User: How can a nanobody grip a largely helical surface where greasy side chains lie among charged ones? The target is coenzyme PQQ synthesis protein D (PqqD) from Listeria.

Target: MWREKKVNLIDQIPVLKEKLQVIDEGKASFLVIERKNPIEKIAIRFFKQPAFRKINLDVEGAFILKRLDGIKNVAELEVDFNEAFGNDDGMSLARLVRFLQIVDSYGWLKWKNKPQN

Starting nanobody: EVQLVESGGGLVQAGGSLRLFCAASGFTFSDHEMSWLRQAPGKRREWVALILSDGRTLYADSVKDRFTISRDNAKNTVSLQMNSLKPEDTAIYFCARLGVDERNPFSFGYAYWGQGTQVTVSS

A model of the two together, with the target as the first chain:
Amino acid sequence: MWREKKVNLIDQIPVLKEKLQVIDEGKASFLVIERKNPIEKIAIRFFKQPAFRKINLDVEGAFILKRLDGIKNVAELEVDFNEAFGNDDGMSLARLVRFLQIVDSYGWLKWKNKPQN
Amino acid sequence: EVQLVESGGGLVQAGGSLRLFCAASGFTFSDHEMSWLRQAPGKRREWVALILSDGRTLYADSVKDRFTISRDNAKNTVSLQMNSLKPEDTAIYFCARLGVDERNPFSFGYAYWGQGTQVTVSS
């Protein structure tokens, strides 16, 4: 639904799903995904796989993922991003949308519509 | 090597229309998000429109409902149809390709852009 060609993504609100967290360990940031399905539990128990999958994040990715809490749409997230990192080449919104598309392709986002005030 | 060549710019009266084209080469065009940017004299570069590899589109508020981005994967082209042009739309227009760092797909992306094509809207 939110993927229709005529829907403007800037007004949609991305939400990181509950099984995912962003954590900081020293100077590094990670996206952490719990392994909860029955196949993953077997892998943890019998093949000694970690209970969580960790993915390295750069500073910009961590900043955005921490703000996917159901409050801000993409336009508002871009404003926060520009305040923190600037937009000298004019590409911050395009990069943000591309980044969110990557995260969404893994099934890690929900999308909401929020009426503009 | 990545090459993006913009064309279709020119002089047009306010209220008129113009269609820009971007010819892309040196990469698998259908795999990449494409964008238009513009830069007016004395102003910073401004994002205009984005088209995703799956055809979904996004527009800056200043051009929403007047401009339409489209792509033709068979011809490796991106187009920007500009209607109801205003003097404020006067700028150099750039076609851009968004990229992904394959070493870390969760890194923020990078972009390549061409030399631009001039659009001048007279009052």

Reply: It has to bury nonpolar surface while leaving charged groups with water or a polar partner. Every structure and binding effect here is computed rather than measured, and the starting nanobody has no reliably predicted placement. Numbering runs sequentially along each chain, not by an antibody scheme.

User: Does changing the binder's histidine 32 to tyrosine, glutamate 33 to isoleucine and phenylalanine 108 to methionine improve recognition?

Reply: Yes, predicted recognition improves, making this candidate the incumbent, the design that further substitutions build on. A defined pose emerges. In CDR3, Met108 lies against target Glu60, Phe81, Arg95 and Phe99, with a backbone hydrogen bond to Asp58. In CDR1, Ile33 meets target Val97 and Arg98, while Tyr32 has no consistent partner. Flexible methionine plausibly suits its mixed surroundings, but no single substitution can take the credit.

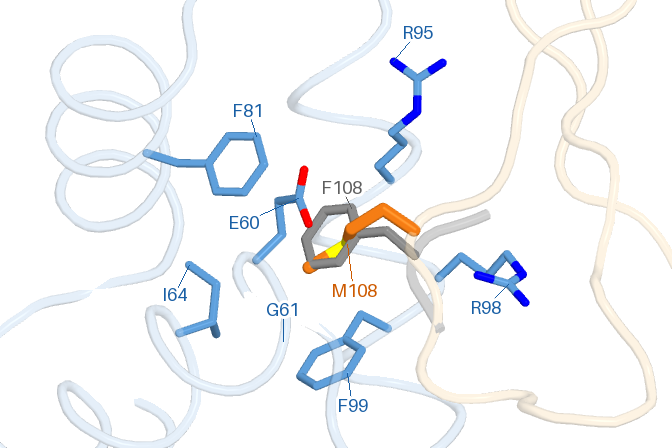
Phenylalanine 108 to methionine near target Glu60, Phe81, Arg95 and Phe99, with the old side chain gray, the new orange and target residues blue. Each close-up shows one of several predicted models, with close polar atoms joined by dashes; the text goes by what most predictions agree on, which may be fewer bonds.

User: How do serine 35 to threonine, leucine 98 to phenylalanine and tyrosine 110 to arginine change binding?

Reply: They erode predicted binding. Binder Phe98 keeps leucine's contacts with target Met91, Arg95 and Arg98 but loses Ala94. Binder Thr35 rests on target Met91, and Arg110 gives up tyrosine's faint contact with target Arg95. Their effects cannot be separated here.

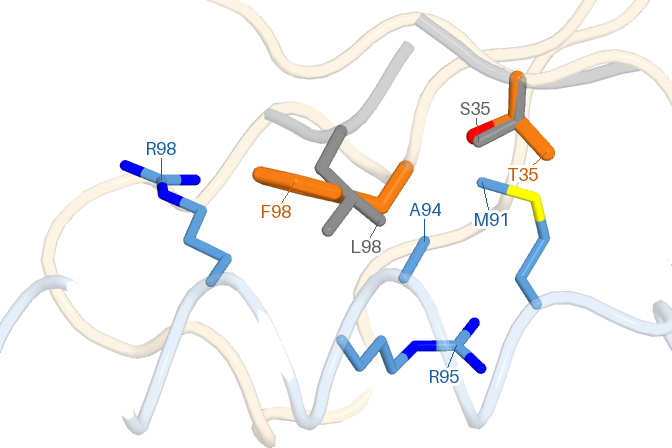
Leucine 98 to phenylalanine and serine 35 to threonine, with target Met91, Ala94, Arg95 and Arg98.

User: Does serine 35 to tyrosine leave binding intact?

Reply: No, it impairs modelled binding. Serine only grazes target Met91 and Ala94, and with tyrosine the nanobody has no dependable pose. There may be too little room for a ring.

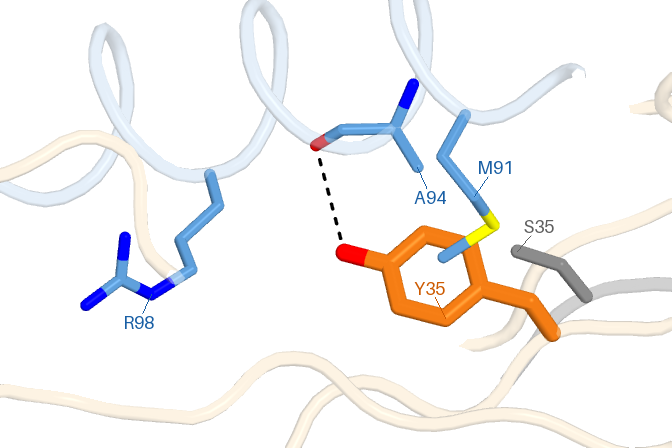
Serine 35 to tyrosine, with target Met91, Ala94 and Arg98.

User: Do leucine 98 to tyrosine, asparagine 104 to threonine and glycine 109 to proline improve recognition?

Reply: No, predicted recognition worsens sharply, and placement becomes uncertain. In the incumbent, Leu98 sits against a target helix, Asn104 brushes target Asn56 and Asp58, and Gly109 makes a backbone hydrogen bond to target Arg95. Tyrosine could crowd the helix, or proline could distort the loop.

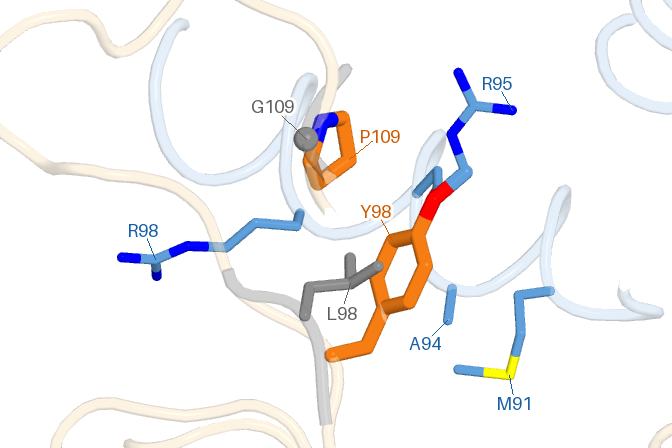
Leucine 98 to tyrosine and glycine 109 to proline, with target Met91, Ala94, Arg95 and Arg98.

User: What does leucine 98 to phenylalanine do alone?

Reply: It severely erodes computed binding, leaving no clear pose. Branched leucine probably fits among target Met91, Ala94, Arg95 and Arg98 better than a flat ring. The contacts do not explain why the earlier combination containing this substitution suffers less.

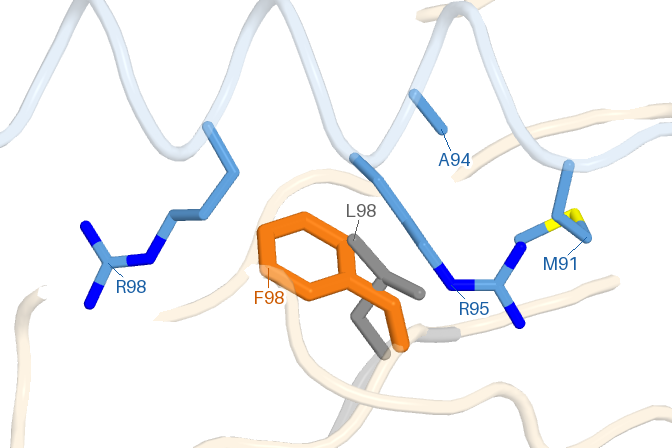
Leucine 98 to phenylalanine, with target Met91, Ala94, Arg95 and Arg98.

User: Does binding survive leucine 98 to tryptophan?

Reply: No, predicted binding is badly impaired, again without a settled pose. All three aromatic replacements fare poorly, suggesting that leucine's seat on the helix limits size and shape.

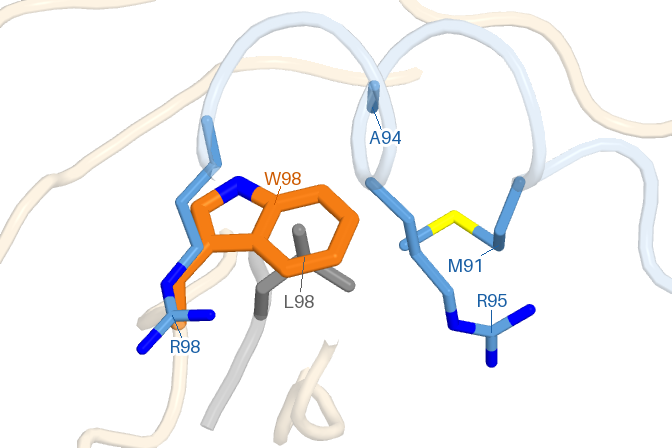
Leucine 98 to tryptophan, with target Met91, Ala94, Arg95 and Arg98.

User: Is recognition better with leucine 58 to phenylalanine, methionine 108 to leucine and tyrosine 110 to serine?

Reply: No, modelled recognition worsens. Binder Phe58 still meets target Leu9 and Ile10, and Ser110 still skims target Arg95. Binder Leu108 adds target Ile64 but drops the backbone hydrogen bond to Asp58. That loss may matter, though this candidate does not isolate it.

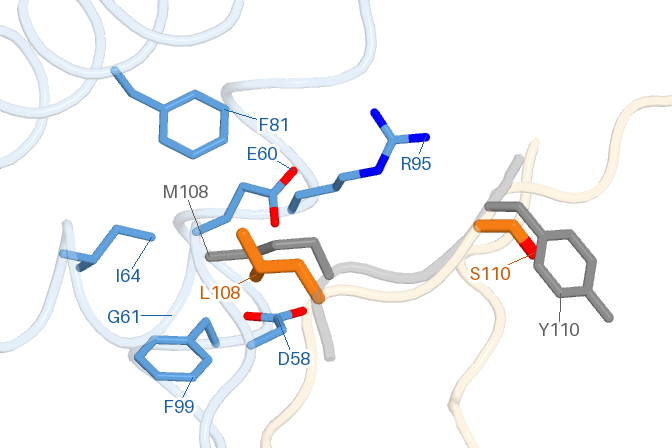
Methionine 108 to leucine and tyrosine 110 to serine, with target Asp58, Ile64, Arg95 and Phe99.

User: How does methionine 108 to proline affect binding?

Reply: It weakens predicted binding. Proline keeps target Glu60 and Arg95 but loses Phe81, Phe99 and the bond to Asp58. A new backbone hydrogen bond to target Arg98 and contact between binder Leu52 and target Val97 apparently fail to compensate. Proline lacks both methionine's reach and a backbone NH, and either could contribute.

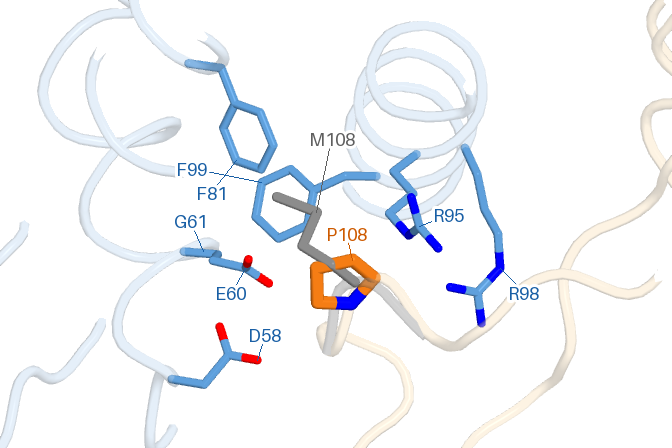
Methionine 108 to proline, with target Asp58, Phe81, Arg98 and Phe99.

User: Does leucine 50 to phenylalanine preserve binding?

Reply: No, it greatly impairs computed binding. This CDR2 leucine nestles against target Leu93 and Ala94, whereas the candidate cannot be placed reliably. The ring may be too bulky for that close approach.

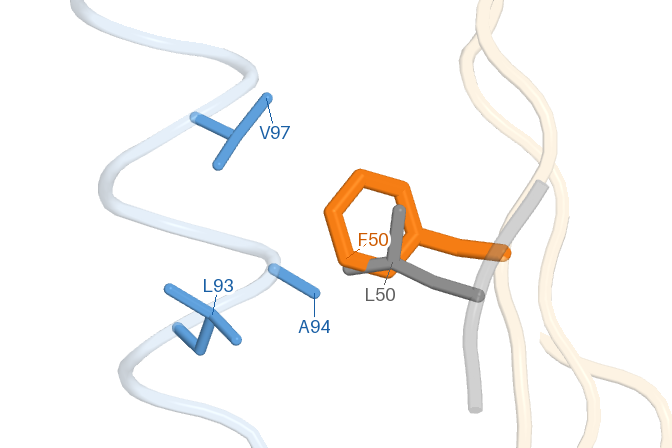
Leucine 50 to phenylalanine, with target Leu93, Ala94 and Val97.

User: Does glycine 99 to glutamine confer improved recognition?

Reply: Yes, predicted recognition improves, and this becomes the incumbent. Glycine grazes target Arg98, yet glutamine has no persistent target contact. Elsewhere, binder Leu52 gains target Val97 while binder Met108 loses target Phe81. The benefit may be indirect, perhaps because replacing glycine restrains CDR3.

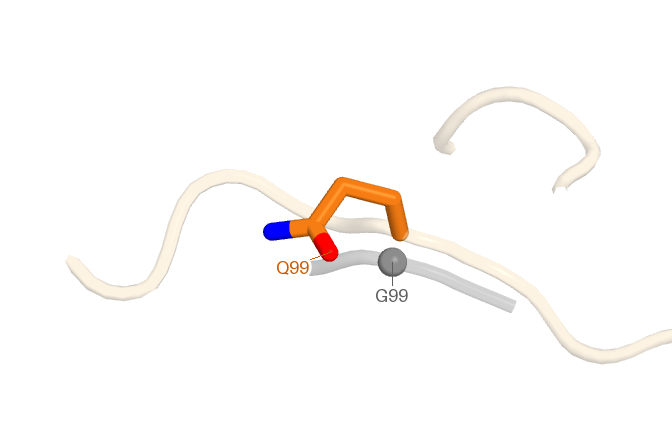
Glycine 99 to glutamine, with no target residue near enough to draw.

User: Briefly, how does methionine 108 to glycine change binding?

Reply: It erodes modelled binding drastically, and no trustworthy pose remains. Glycine removes the side chain that lies against target Glu60, Arg95 and Phe99, and may loosen the backbone that bonds to target Asp58.

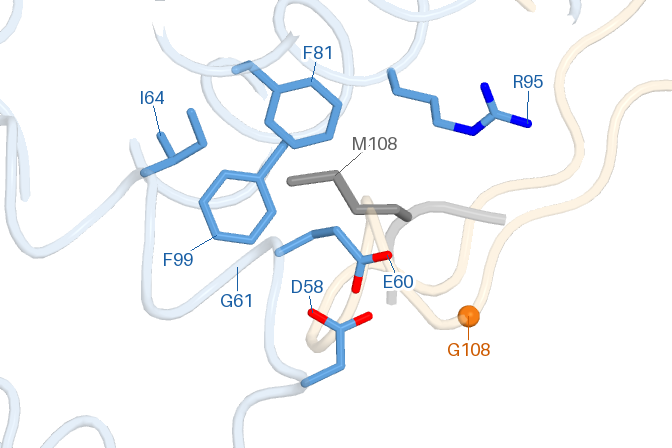
Methionine 108 to glycine, overlaid on the earlier design's pose, with target Asp58, Glu60, Arg95 and Phe99.

User: Does tyrosine 110 to threonine leave binding intact?

Reply: Yes, and it improves predicted binding, so threonine joins the incumbent. Both side chains only brush target Arg95, while binder Leu58 gains contact with target Ile10. A subtle repositioning is possible, but the local contacts do not explain the gain.

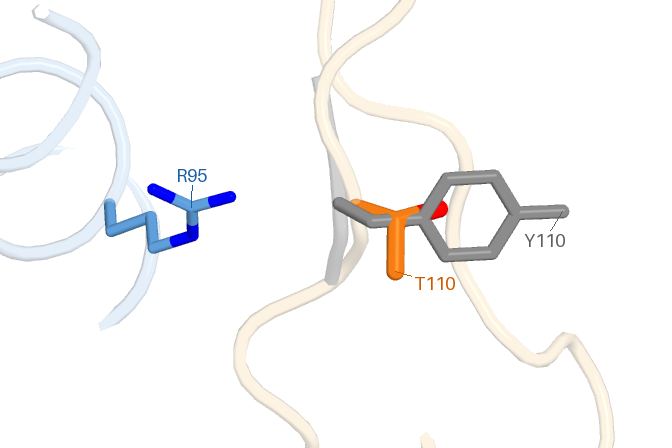
Tyrosine 110 to threonine, with target Arg95.

User: Do leucine 50 to methionine, arginine 56 to aspartate and phenylalanine 106 to isoleucine improve recognition?

Reply: No, computed recognition worsens. Binder Phe106 occupies a hydrophobic patch of target Ile55, Phe99, Ile102, Val103, Tyr106 and Trp108, where the smaller isoleucine misses Ile102 and Val103. Binder Met50 keeps leucine's partners, Asp56 trades target Trp2 for a salt bridge to Lys6, and binder Met108 regains target Phe81. Binder Ser35, Leu37 and Arg44 lose target Met91, Gly90 and Asp88, respectively. Poorer filling of the patch is one possible cause among several.

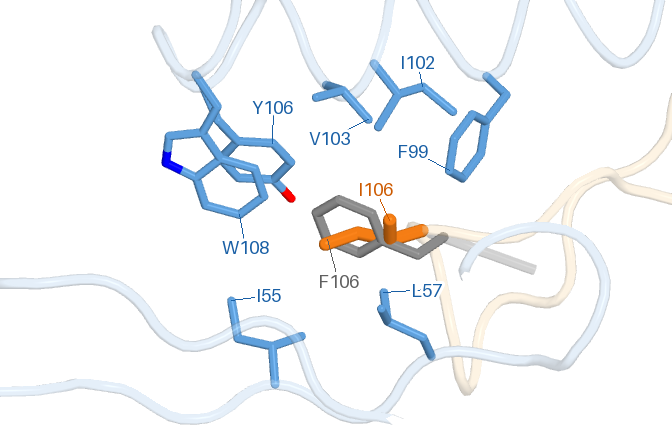
Phenylalanine 106 to isoleucine, with target Ile55, Phe99, Ile102, Val103, Tyr106 and Trp108.

User: How does serine 35 to valine change binding?

Reply: It leaves predicted binding about as is, so serine stays. Both contact target Met91, suggesting that compactness matters more here than the hydroxyl.

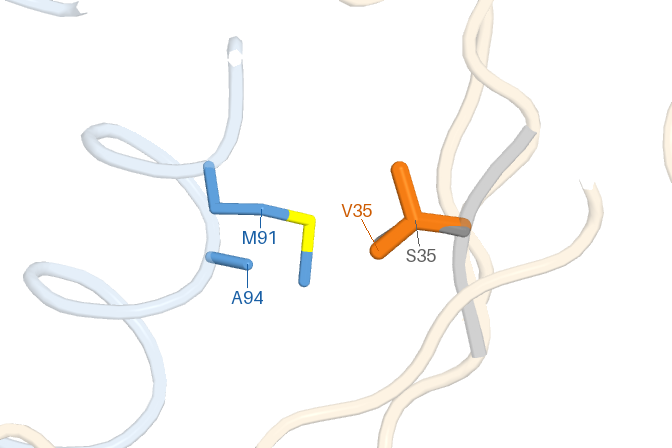
Serine 35 to valine, with target Met91 and Ala94.

User: Does arginine 56 to asparagine leave binding intact?

Reply: Yes, modelled binding is essentially untouched, and the incumbent keeps arginine. Its contact with target Trp2 disappears in the candidate, so it probably contributes little.

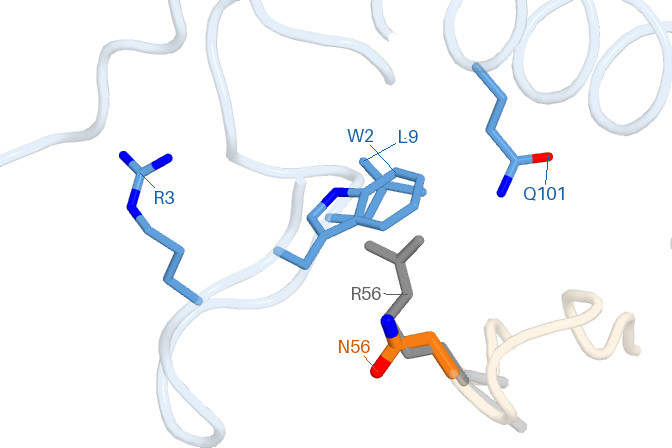
Arginine 56 to asparagine, with target Trp2, Arg3, Leu9 and Gln101.

User: Does leucine 50 to serine confer improved recognition?

Reply: No, predicted recognition is far worse. Small, polar serine loses target Leu93 and Ala94. Taken with phenylalanine's result, this suggests a need for a medium-sized nonpolar side chain.

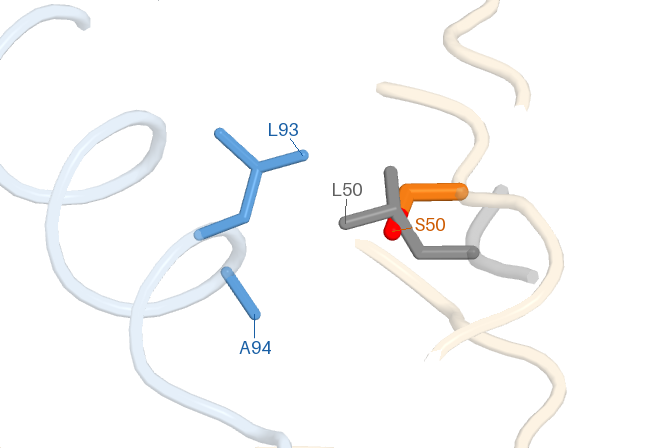
Leucine 50 to serine, with target Leu93 and Ala94.

User: Which design is best overall?

Reply: The incumbent carrying histidine 32 to tyrosine, glutamate 33 to isoleucine, glycine 99 to glutamine, phenylalanine 108 to methionine and tyrosine 110 to threonine. It is predicted to bind far better than the start, with moderate confidence in its interface.

Its sequence: EVQLVESGGGLVQAGGSLRLFCAASGFTFSDYIMSWLRQAPGKRREWVALILSDGRTLYADSVKDRFTISRDNAKNTVSLQMNSLKPEDTAIYFCARLQVDERNPFSMGTAYWGQGTQVTVSS

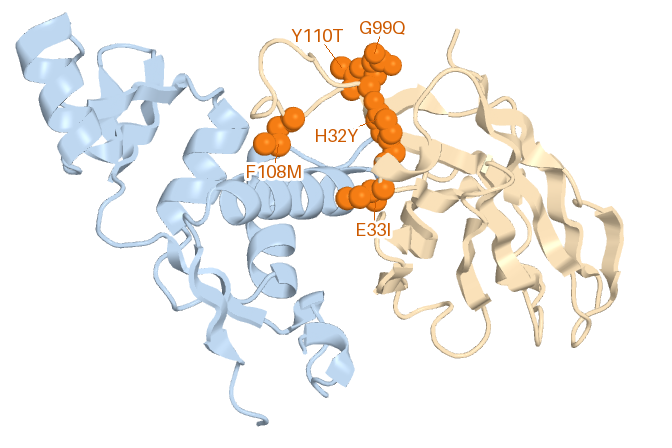
The whole complex, with the target pale blue, the binder pale orange and side chains that differ from the start as orange spheres.

User: What does this target want from a binder?

Reply: The predictions favor aliphatic side chains along the target helix from Met91 to Arg98, supplied by binder Ile33 and, with firmer evidence, Leu50 and Leu98. They favor methionine at binder 108, reaching target Phe99, and probably phenylalanine at binder 106 for the hydrophobic patch. Charged groups find polar partners: CDR3 makes backbone hydrogen bonds to target Asp58, Arg95 and Arg98, and framework Arg44 pairs with target Asp88, though that salt bridge is not tested alone.

On the binder, they also favor Gln99 and Thr110, despite little direct contact, and a compact residue at 35, while 56 appears more tolerant. They argue against aromatic rings at 35, 50 and 98, serine at 50, and glycine or proline at 108.